# Side-chain substitutions in a minibinder against a Deinococcus PIN domain protein

The target was a PIN domain-containing protein from Deinococcus, and the sequence used may represent just one domain of it.

Target sequence: MTSCIDTNVLSALLAAEPTAPAIAKALNTLRRAGPLIIHGSVYAELLAAPGNTQDHLGFLLQRGQIQVDWNTSEPVWQMSGQAYGRYAGRRAKSGGGPPRRILADFLIGAHALSLGATLVTLDETHYRTAYPALSLIIP

Starting minibinder, 86 residues: SRERREKLRRLRAILNELFALPPTDKARIEEFMAEFERVHDELAAELAEAGLEESDEGRYLRALIMEYILFEDQIEQFEAEEAARQ

Computed backbone of the complex, before any changes:
């Protein structure tokens, strides 16, 4: 079973938040079931955060045995755009104002679906709405 | 404090050794893991008593223990693979 990891999970590890040891244990359990993978947008978001360096992120990925998938197929791009459009349309109809989520949130979910993977995230509500068939784990 | 920073540096050095050691060097791995746990327990108790778990030192200690947990899994994986080859 392949597991994909959302940005907020690795952000908590990099920041050494109080939940970081529990997250590490959860990733250990998942690693025994299959590879741990992040989409390239997750890598980019982690580098964009203040205080994160390429060396520090690379070090964590190496020691966590987390692979970066740099390849994004056309179906993943299509699914992401369609899911974003549905989200934006729902917000407009409900009077919720401008979209608060960015396209990367939808790429991460579509990528996990395309691999038949489970997505590990700290914010499952978005993914349950956008991708009802996606398997989710909260660590 | 100077003493807490020295303990943090020691924990980092131990982790670097653990990740560099061949997984077949079980005696050295056990020795370093035991020292890591002893120094960690001492420092964690000191930080808790001082109310410093959310200080820069406390957060760094959490980073070290997180990395240690990842290392434990690598050794368990190696041992499981080694046993499967029997």

The target's site was largely helical. Leu13, Pro21, Ala24 and Leu60 offered nonpolar surface, a loop around Ala16 offered backbone hydrogen bonds, and Arg31, Arg32 and Arg63 supplied positive charge. The binder met this surface mainly with its third helix.

All structures and binding changes described here were computed by a model that predicts and rates each interface, and none was measured. Each mutant was made from the parent sequence, meaning the best design up to that point.

## 1. R62K+M66I

Binder Arg62 hydrogen-bonded to the backbone of target Ala16 and Glu17 and lay against Glu17, Pro18 and Pro21, while binder Met66 touched target Leu13 and Leu60. The R62K+M66I mutant was predicted to bind less avidly than the parent sequence. It could not be placed reliably on the target. Both substitutions kept the general chemistry, so shape may have mattered, but their effects could not be separated.

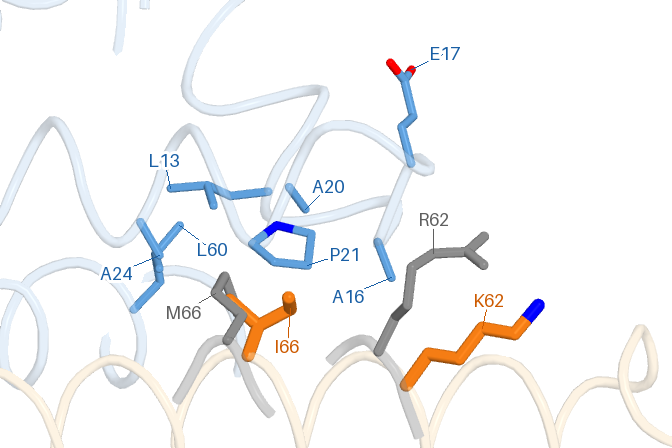
R62K+M66I near target Leu13, Ala16, Glu17, Pro21 and Leu60, with old side chains in gray, new ones in orange and target residues in blue. Throughout, dashed lines are the polar contacts of just the one model drawn; some don't hold up in repeat predictions, and the text doesn't count them.

## 2. M66W+L70E

Binder Met66 rested on target Leu13 and Leu60, and binder Leu70, one turn along, on target Ala24 and Gly64. Set against the parent sequence, M66W+L70E showed far inferior predicted binding. No dependable complex emerged. The bulky indole may have crowded the interface, or the glutamate may have been costly to bury.

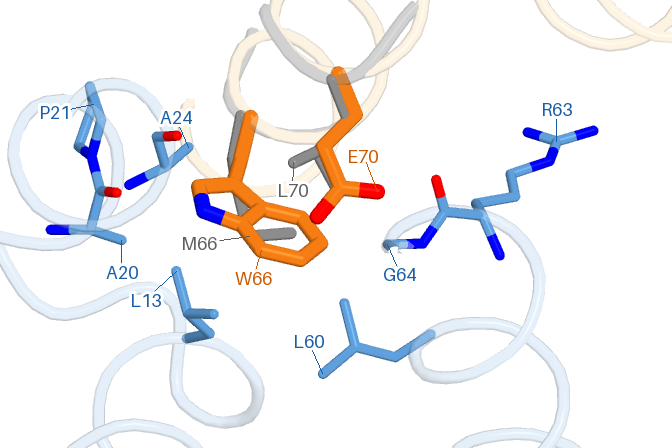
M66W+L70E laid onto the parent's pose, near target Leu13, Ala24, Leu60 and Gly64.

## 3. M66Y

Tyrosine alone replaced binder Met66, the partner of target Leu13 and Leu60. The computed result was a large loss in affinity. The new contacts were uncertain, but a rigid ring probably could not fit where flexible methionine had.

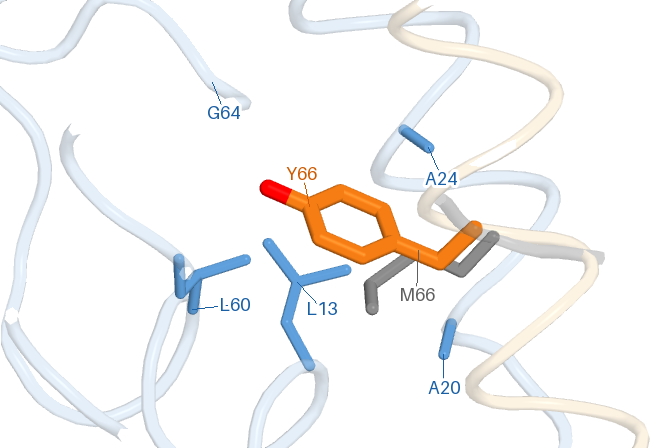
M66Y laid onto the parent's pose, near target Leu13, Ala20, Ala24 and Leu60.

## 4. I69F

Binder Ile69 sat against target Pro21, Ala24 and Lys25, and its backbone hydrogen-bonded to target Asn28. The I69F mutant was expected to bind far less avidly than the parent sequence. The model found no convincing arrangement for it. Phenylalanine may have been too large for a spot so close to the target helix.

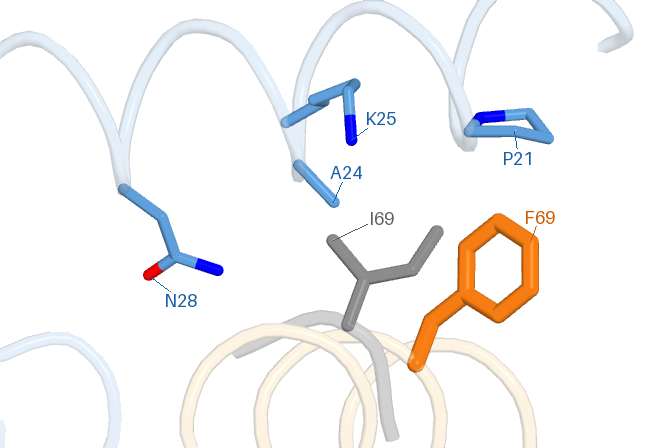
I69F beside target Pro21, Ala24, Lys25 and Asn28.

## 5. Q74N

Binder Gln74 formed a hydrogen bond with the backbone of target Arg63. Compared with the parent sequence, Q74N was inferior in modelled binding. Its placement was unresolved. Asparagine carries the same amide on a chain one methylene shorter, so it may have failed to reach the target backbone.

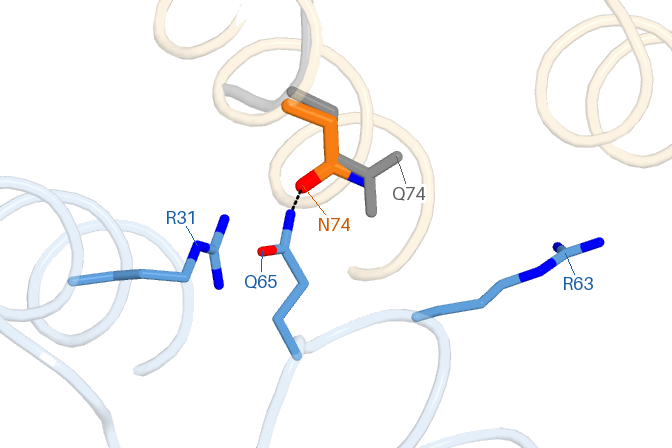
Q74N beside target Arg31, Arg63 and Gln65.

## 6. I69Q

Glutamine replaced binder Ile69, which lay on target Pro21, Ala24 and Lys25. The prediction was a large drop in affinity. No trustworthy contacts could be read, but a polar amide would plausibly be a poor partner for proline and alanine, which offer little to replace its hydrogen bonds with water.

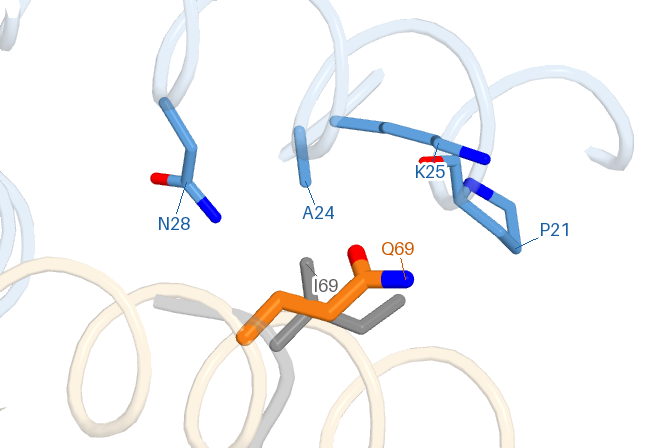
I69Q with target Pro21, Ala24, Lys25 and Asn28.

## 7. I69W

Binder Ile69, facing the same target patch around Ala24, became tryptophan. This mutant was predicted to bind much less avidly than the parent sequence. Its binding geometry remained undefined. As with phenylalanine, excess bulk was a likely cause.

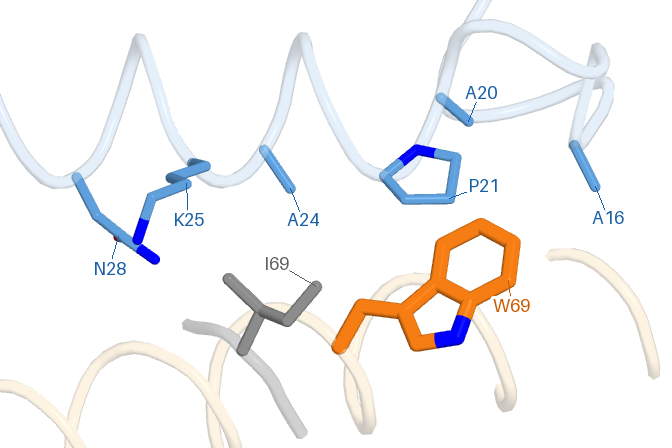
I69W with target Ala20, Pro21, Ala24, Lys25 and Asn28.

## 8. R62M

Methionine replaced binder Arg62, which hydrogen-bonded to the target loop at Ala16 and Glu17. Beside the parent sequence, its computed binding was far inferior. The model did not settle on a complex. Methionine is long but lacks arginine's charge and hydrogen-bond donors, which suggested that the polar tip mattered in this parent.

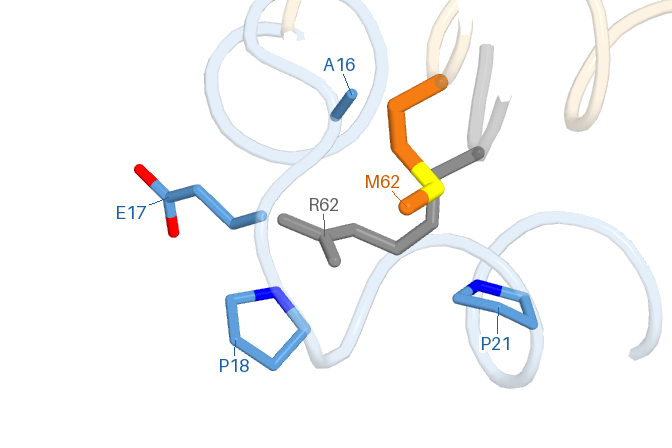
R62M beside target Ala16, Glu17, Pro18 and Pro21.

## 9. R62Y+E67F

Binder Arg62 contacted the target's Ala16 loop, and binder Glu67 formed a salt bridge with target Arg63. For R62Y+E67F, the model returned a large loss in affinity. Neither ring could be located with confidence. Phenylalanine cannot form a salt bridge and tyrosine cannot mimic a guanidinium group, so either substitution could have been responsible.

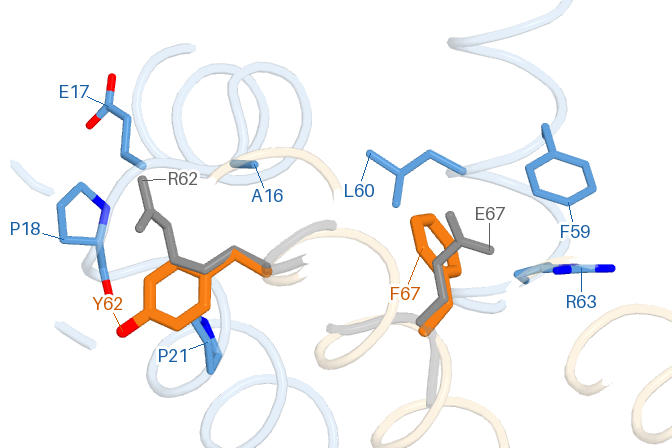
R62Y+E67F laid onto the parent's pose, near target Ala16, Glu17, Phe59 and Arg63.

## 10. E67W+I69L

Binder Glu67 paired with target Arg63, and binder Ile69 touched target Pro21, Ala24 and Lys25. The E67W+I69L mutant was expected to bind far less avidly than the parent sequence, which was still the starting design. Its interface was too uncertain to interpret. Losing the charge pair was a plausible cause, and leucine's own effect remained unknown.

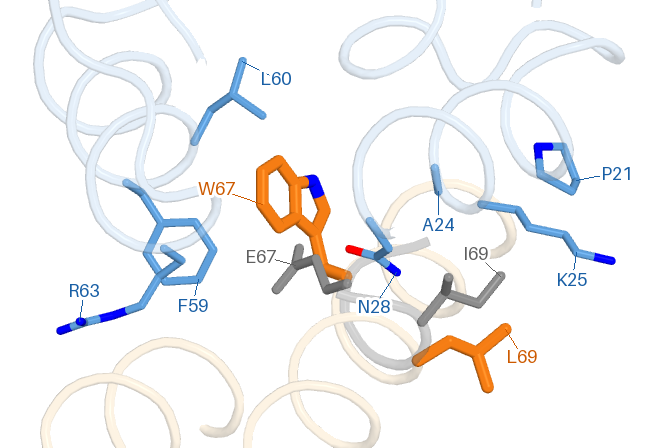
E67W+I69L beside target Pro21, Ala24, Lys25, Phe59 and Arg63.

## 11. Y60D

Binder Tyr60, on the third helix, had no consistent contact with the target. Set against the parent sequence, Y60D was far superior in predicted binding, and it became the new parent. Asp60 had no consistent target contact either, and binder Arg62 lost its hydrogen bond to the backbone of target Glu17. The contacts therefore did not explain the gain, although added negative charge may have suited the positively charged site.

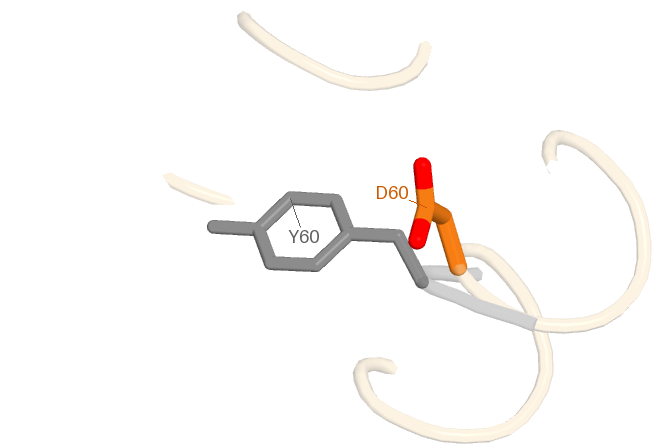
Y60D, with no target residue near enough to be drawn.

## 12. I69M

In the new parent, binder Ile69 still met target Pro21, Ala24 and Lys25. Methionine there brought a large computed loss in affinity. No reliable binding mode was found. Since methionine is also nonpolar, this patch seemed to need isoleucine's compact, branched shape as well as its hydrophobicity.

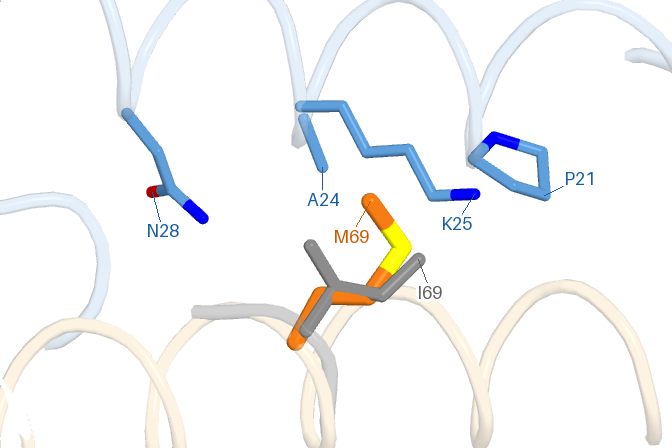
I69M laid onto the parent's pose, near target Pro21, Ala24, Lys25 and Asn28.

## 13. E67D

Aspartate replaced binder Glu67, the salt-bridge partner of target Arg63. The mutant was predicted to bind much less avidly than the parent sequence. Its position on the target was doubtful. Because the charge was unchanged, shorter reach was a likely cause, perhaps together with aspartate's lower helix propensity.

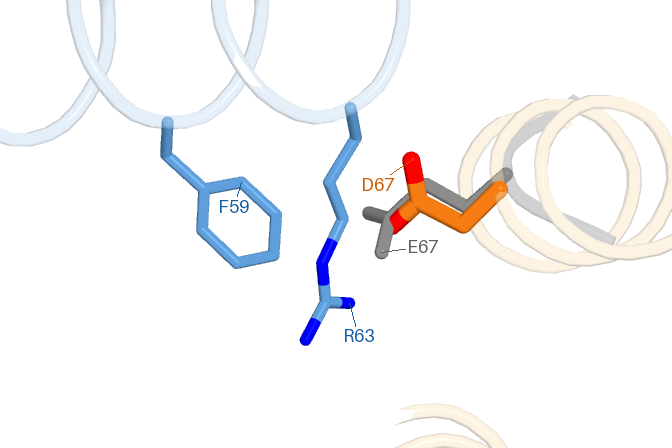
E67D laid onto the parent's pose, near target Phe59 and Arg63.

## 14. F32L+I65K

Binder Phe32, on the second helix, made no lasting target contact, whereas binder Ile65 leaned on target Pro21. Compared with the parent sequence, F32L+I65K had far superior modelled binding, and both substitutions were carried forward with Y60D.

Binder Leu32 stayed out of steady contact, Lys65 lay against target Ala16, and the binder shifted on the target. Binder Arg12 now touched target Phe59, binder Arg59 touched target Gly51, and binder Asp60 hydrogen-bonded to target His56. Binder Arg62 gave up its contacts with target Ala16, Glu17 and Pro18. The new seating may have accounted for the gain, but neither substitution was tested alone.

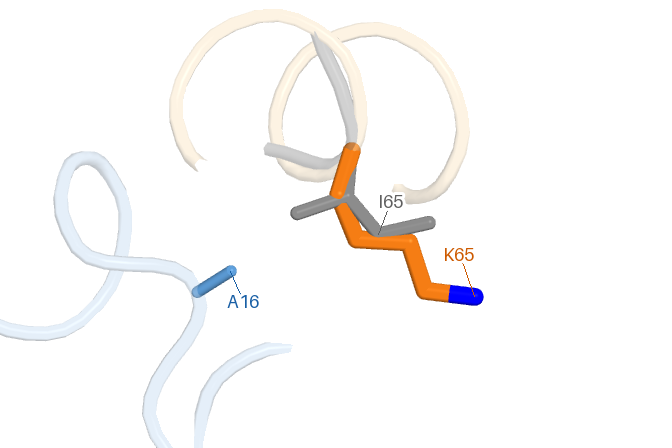
I65K beside target Ala16, with the previous binder laid onto the new pose.

## 15. R12V

Binder Arg12, on the first helix, lay against target Phe59 and near the like charge of target Arg63. The prediction for R12V was a large loss in affinity. Valine's contacts could not be established. Arginine's long reach to the aromatic ring apparently outweighed any charge repulsion.

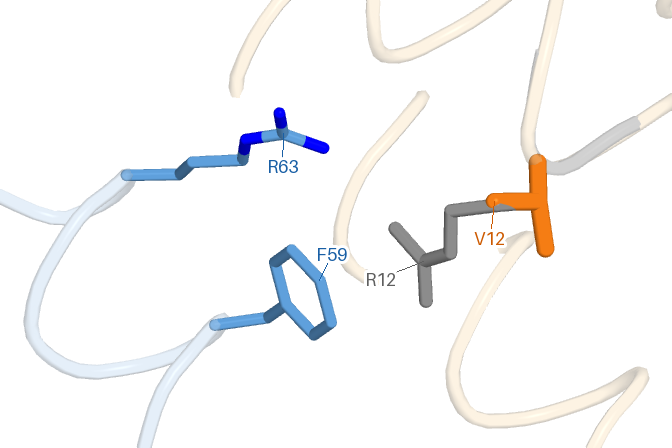
R12V laid onto the parent's pose, near target Phe59 and Arg63.

## 16. R62Y+I69M

In the shifted complex, binder Arg62 touched target Ala15, and binder Ile69 touched target Ala20 and Pro21. The R62Y+I69M mutant was expected to bind far less avidly than the parent sequence. It yielded no credible complex. I69M alone had fared badly before the shift and may have done so again, but tyrosine could also have contributed.

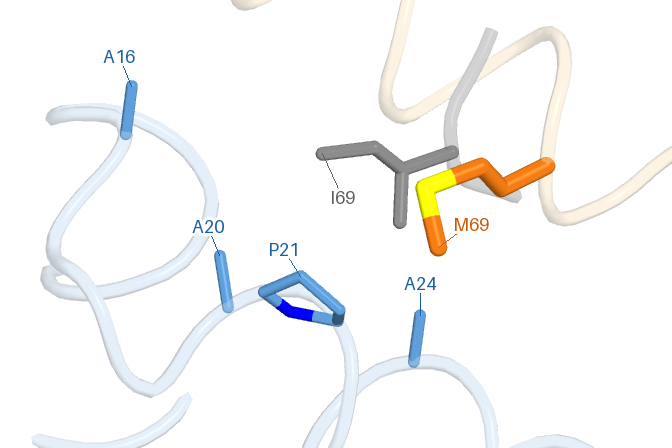
The I69M substitution beside target Ala16, Ala20, Pro21 and Ala24.

## 17. L15Y

Binder Leu15, on the first helix, only grazed target Arg63. Against the parent sequence, L15Y was far inferior in computed binding. The tyrosine just brushed target Phe59. Binder Met66 gained contact with target Phe59, and binder Gln74 gained a hydrogen bond to target Arg63. However, binder Arg12 left both of those target residues, and binder Asn16 lost its hydrogen bond to target Arg63. The larger ring probably disturbed the first helix's contacts.

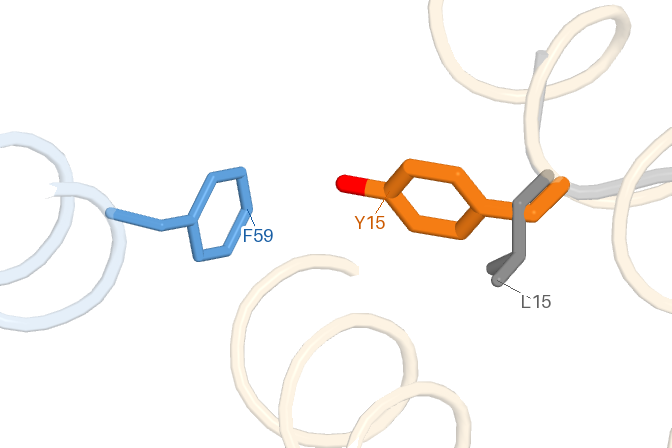
L15Y beside target Phe59, with the previous binder laid onto the new pose.

## 18. M66G

Binder Met66 nestled against target Leu13, Leu14 and Leu60, and M66G removed its side chain. The computed result was a gain in affinity over the parent sequence, and the substitution was kept.

The glycine made only glancing contact with target Leu13 and Ala16, but binder Ala63 gained a backbone-to-backbone hydrogen bond with target Leu14. Binder Arg12 gained a hydrogen bond to target His56, binder Arg59 moved from target Gly51 to Pro50, and binder Glu67 lost contact with target Phe59. Glycine usually destabilizes a helix, but here it may have let the backbones approach, consistent with the poor showing of rings at this position.

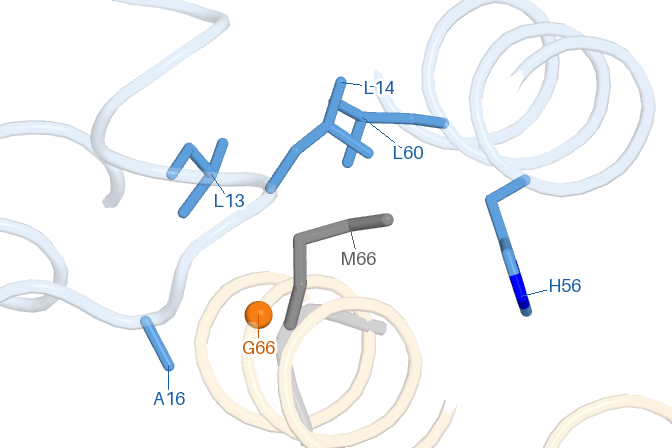
M66G beside target Leu13, Leu14, Ala16, His56 and Leu60.

## The best design and the target's preferences

The best design was F32L+Y60D+I65K+M66G. It was predicted to bind far better than the start, and its interface was modelled with confidence.

Final sequence: SRERREKLRRLRAILNELFALPPTDKARIEELMAEFERVHDELAAELAEAGLEESDEGRDLRALKGEYILFEDQIEQFEAEEAARQ

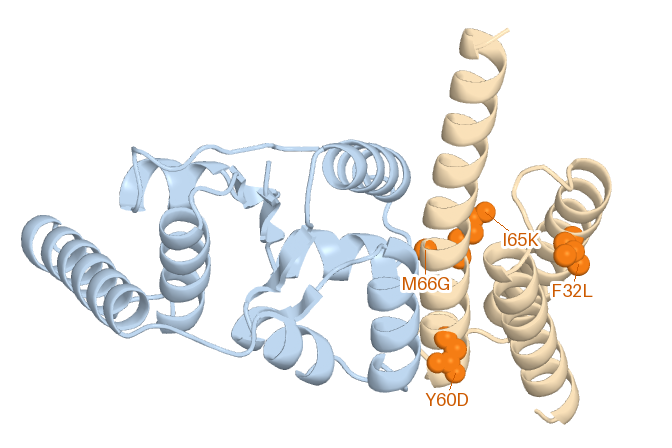
The whole final complex, with the target in pale blue, the binder in pale orange and the side chains that differ from the start as orange spheres.

The predictions favored an interface carried by the binder's third helix, with glycine at position 66 facing target Leu13 and isoleucine at 69 against target Ala20 and Pro21. They also favored polar side chains with enough reach: binder Glu67 for the salt bridge to target Arg63, and binder Gln74 for that residue's backbone. Binder Asp60 ended up hydrogen-bonded to target Asn52 and His56, and binder Lys65, against target Ala16, was favored together with Leu32. Arginine remained the preferred residue at binder position 62, and on the first helix at position 12, where it reached target His56 and Phe59.

Other modelled contacts were never tested individually. Binder Asn16, Phe19 and Leu70 gathered around target Arg63, while binder Asp73, Gln77 and Glu81 made polar contacts with target Asn28, Thr29 and Arg32, respectively.

The predictions disfavored the aromatic residues tried at binder positions 15, 66 and 69, glutamine or methionine at 69, shorter side chains at 67 and 74, and the uncharged replacements tried for Arg12 and Arg62. Overall, they favored little bulk against the target's leucines, a closely matched shape beside its Pro21, and long polar side chains around its Arg63.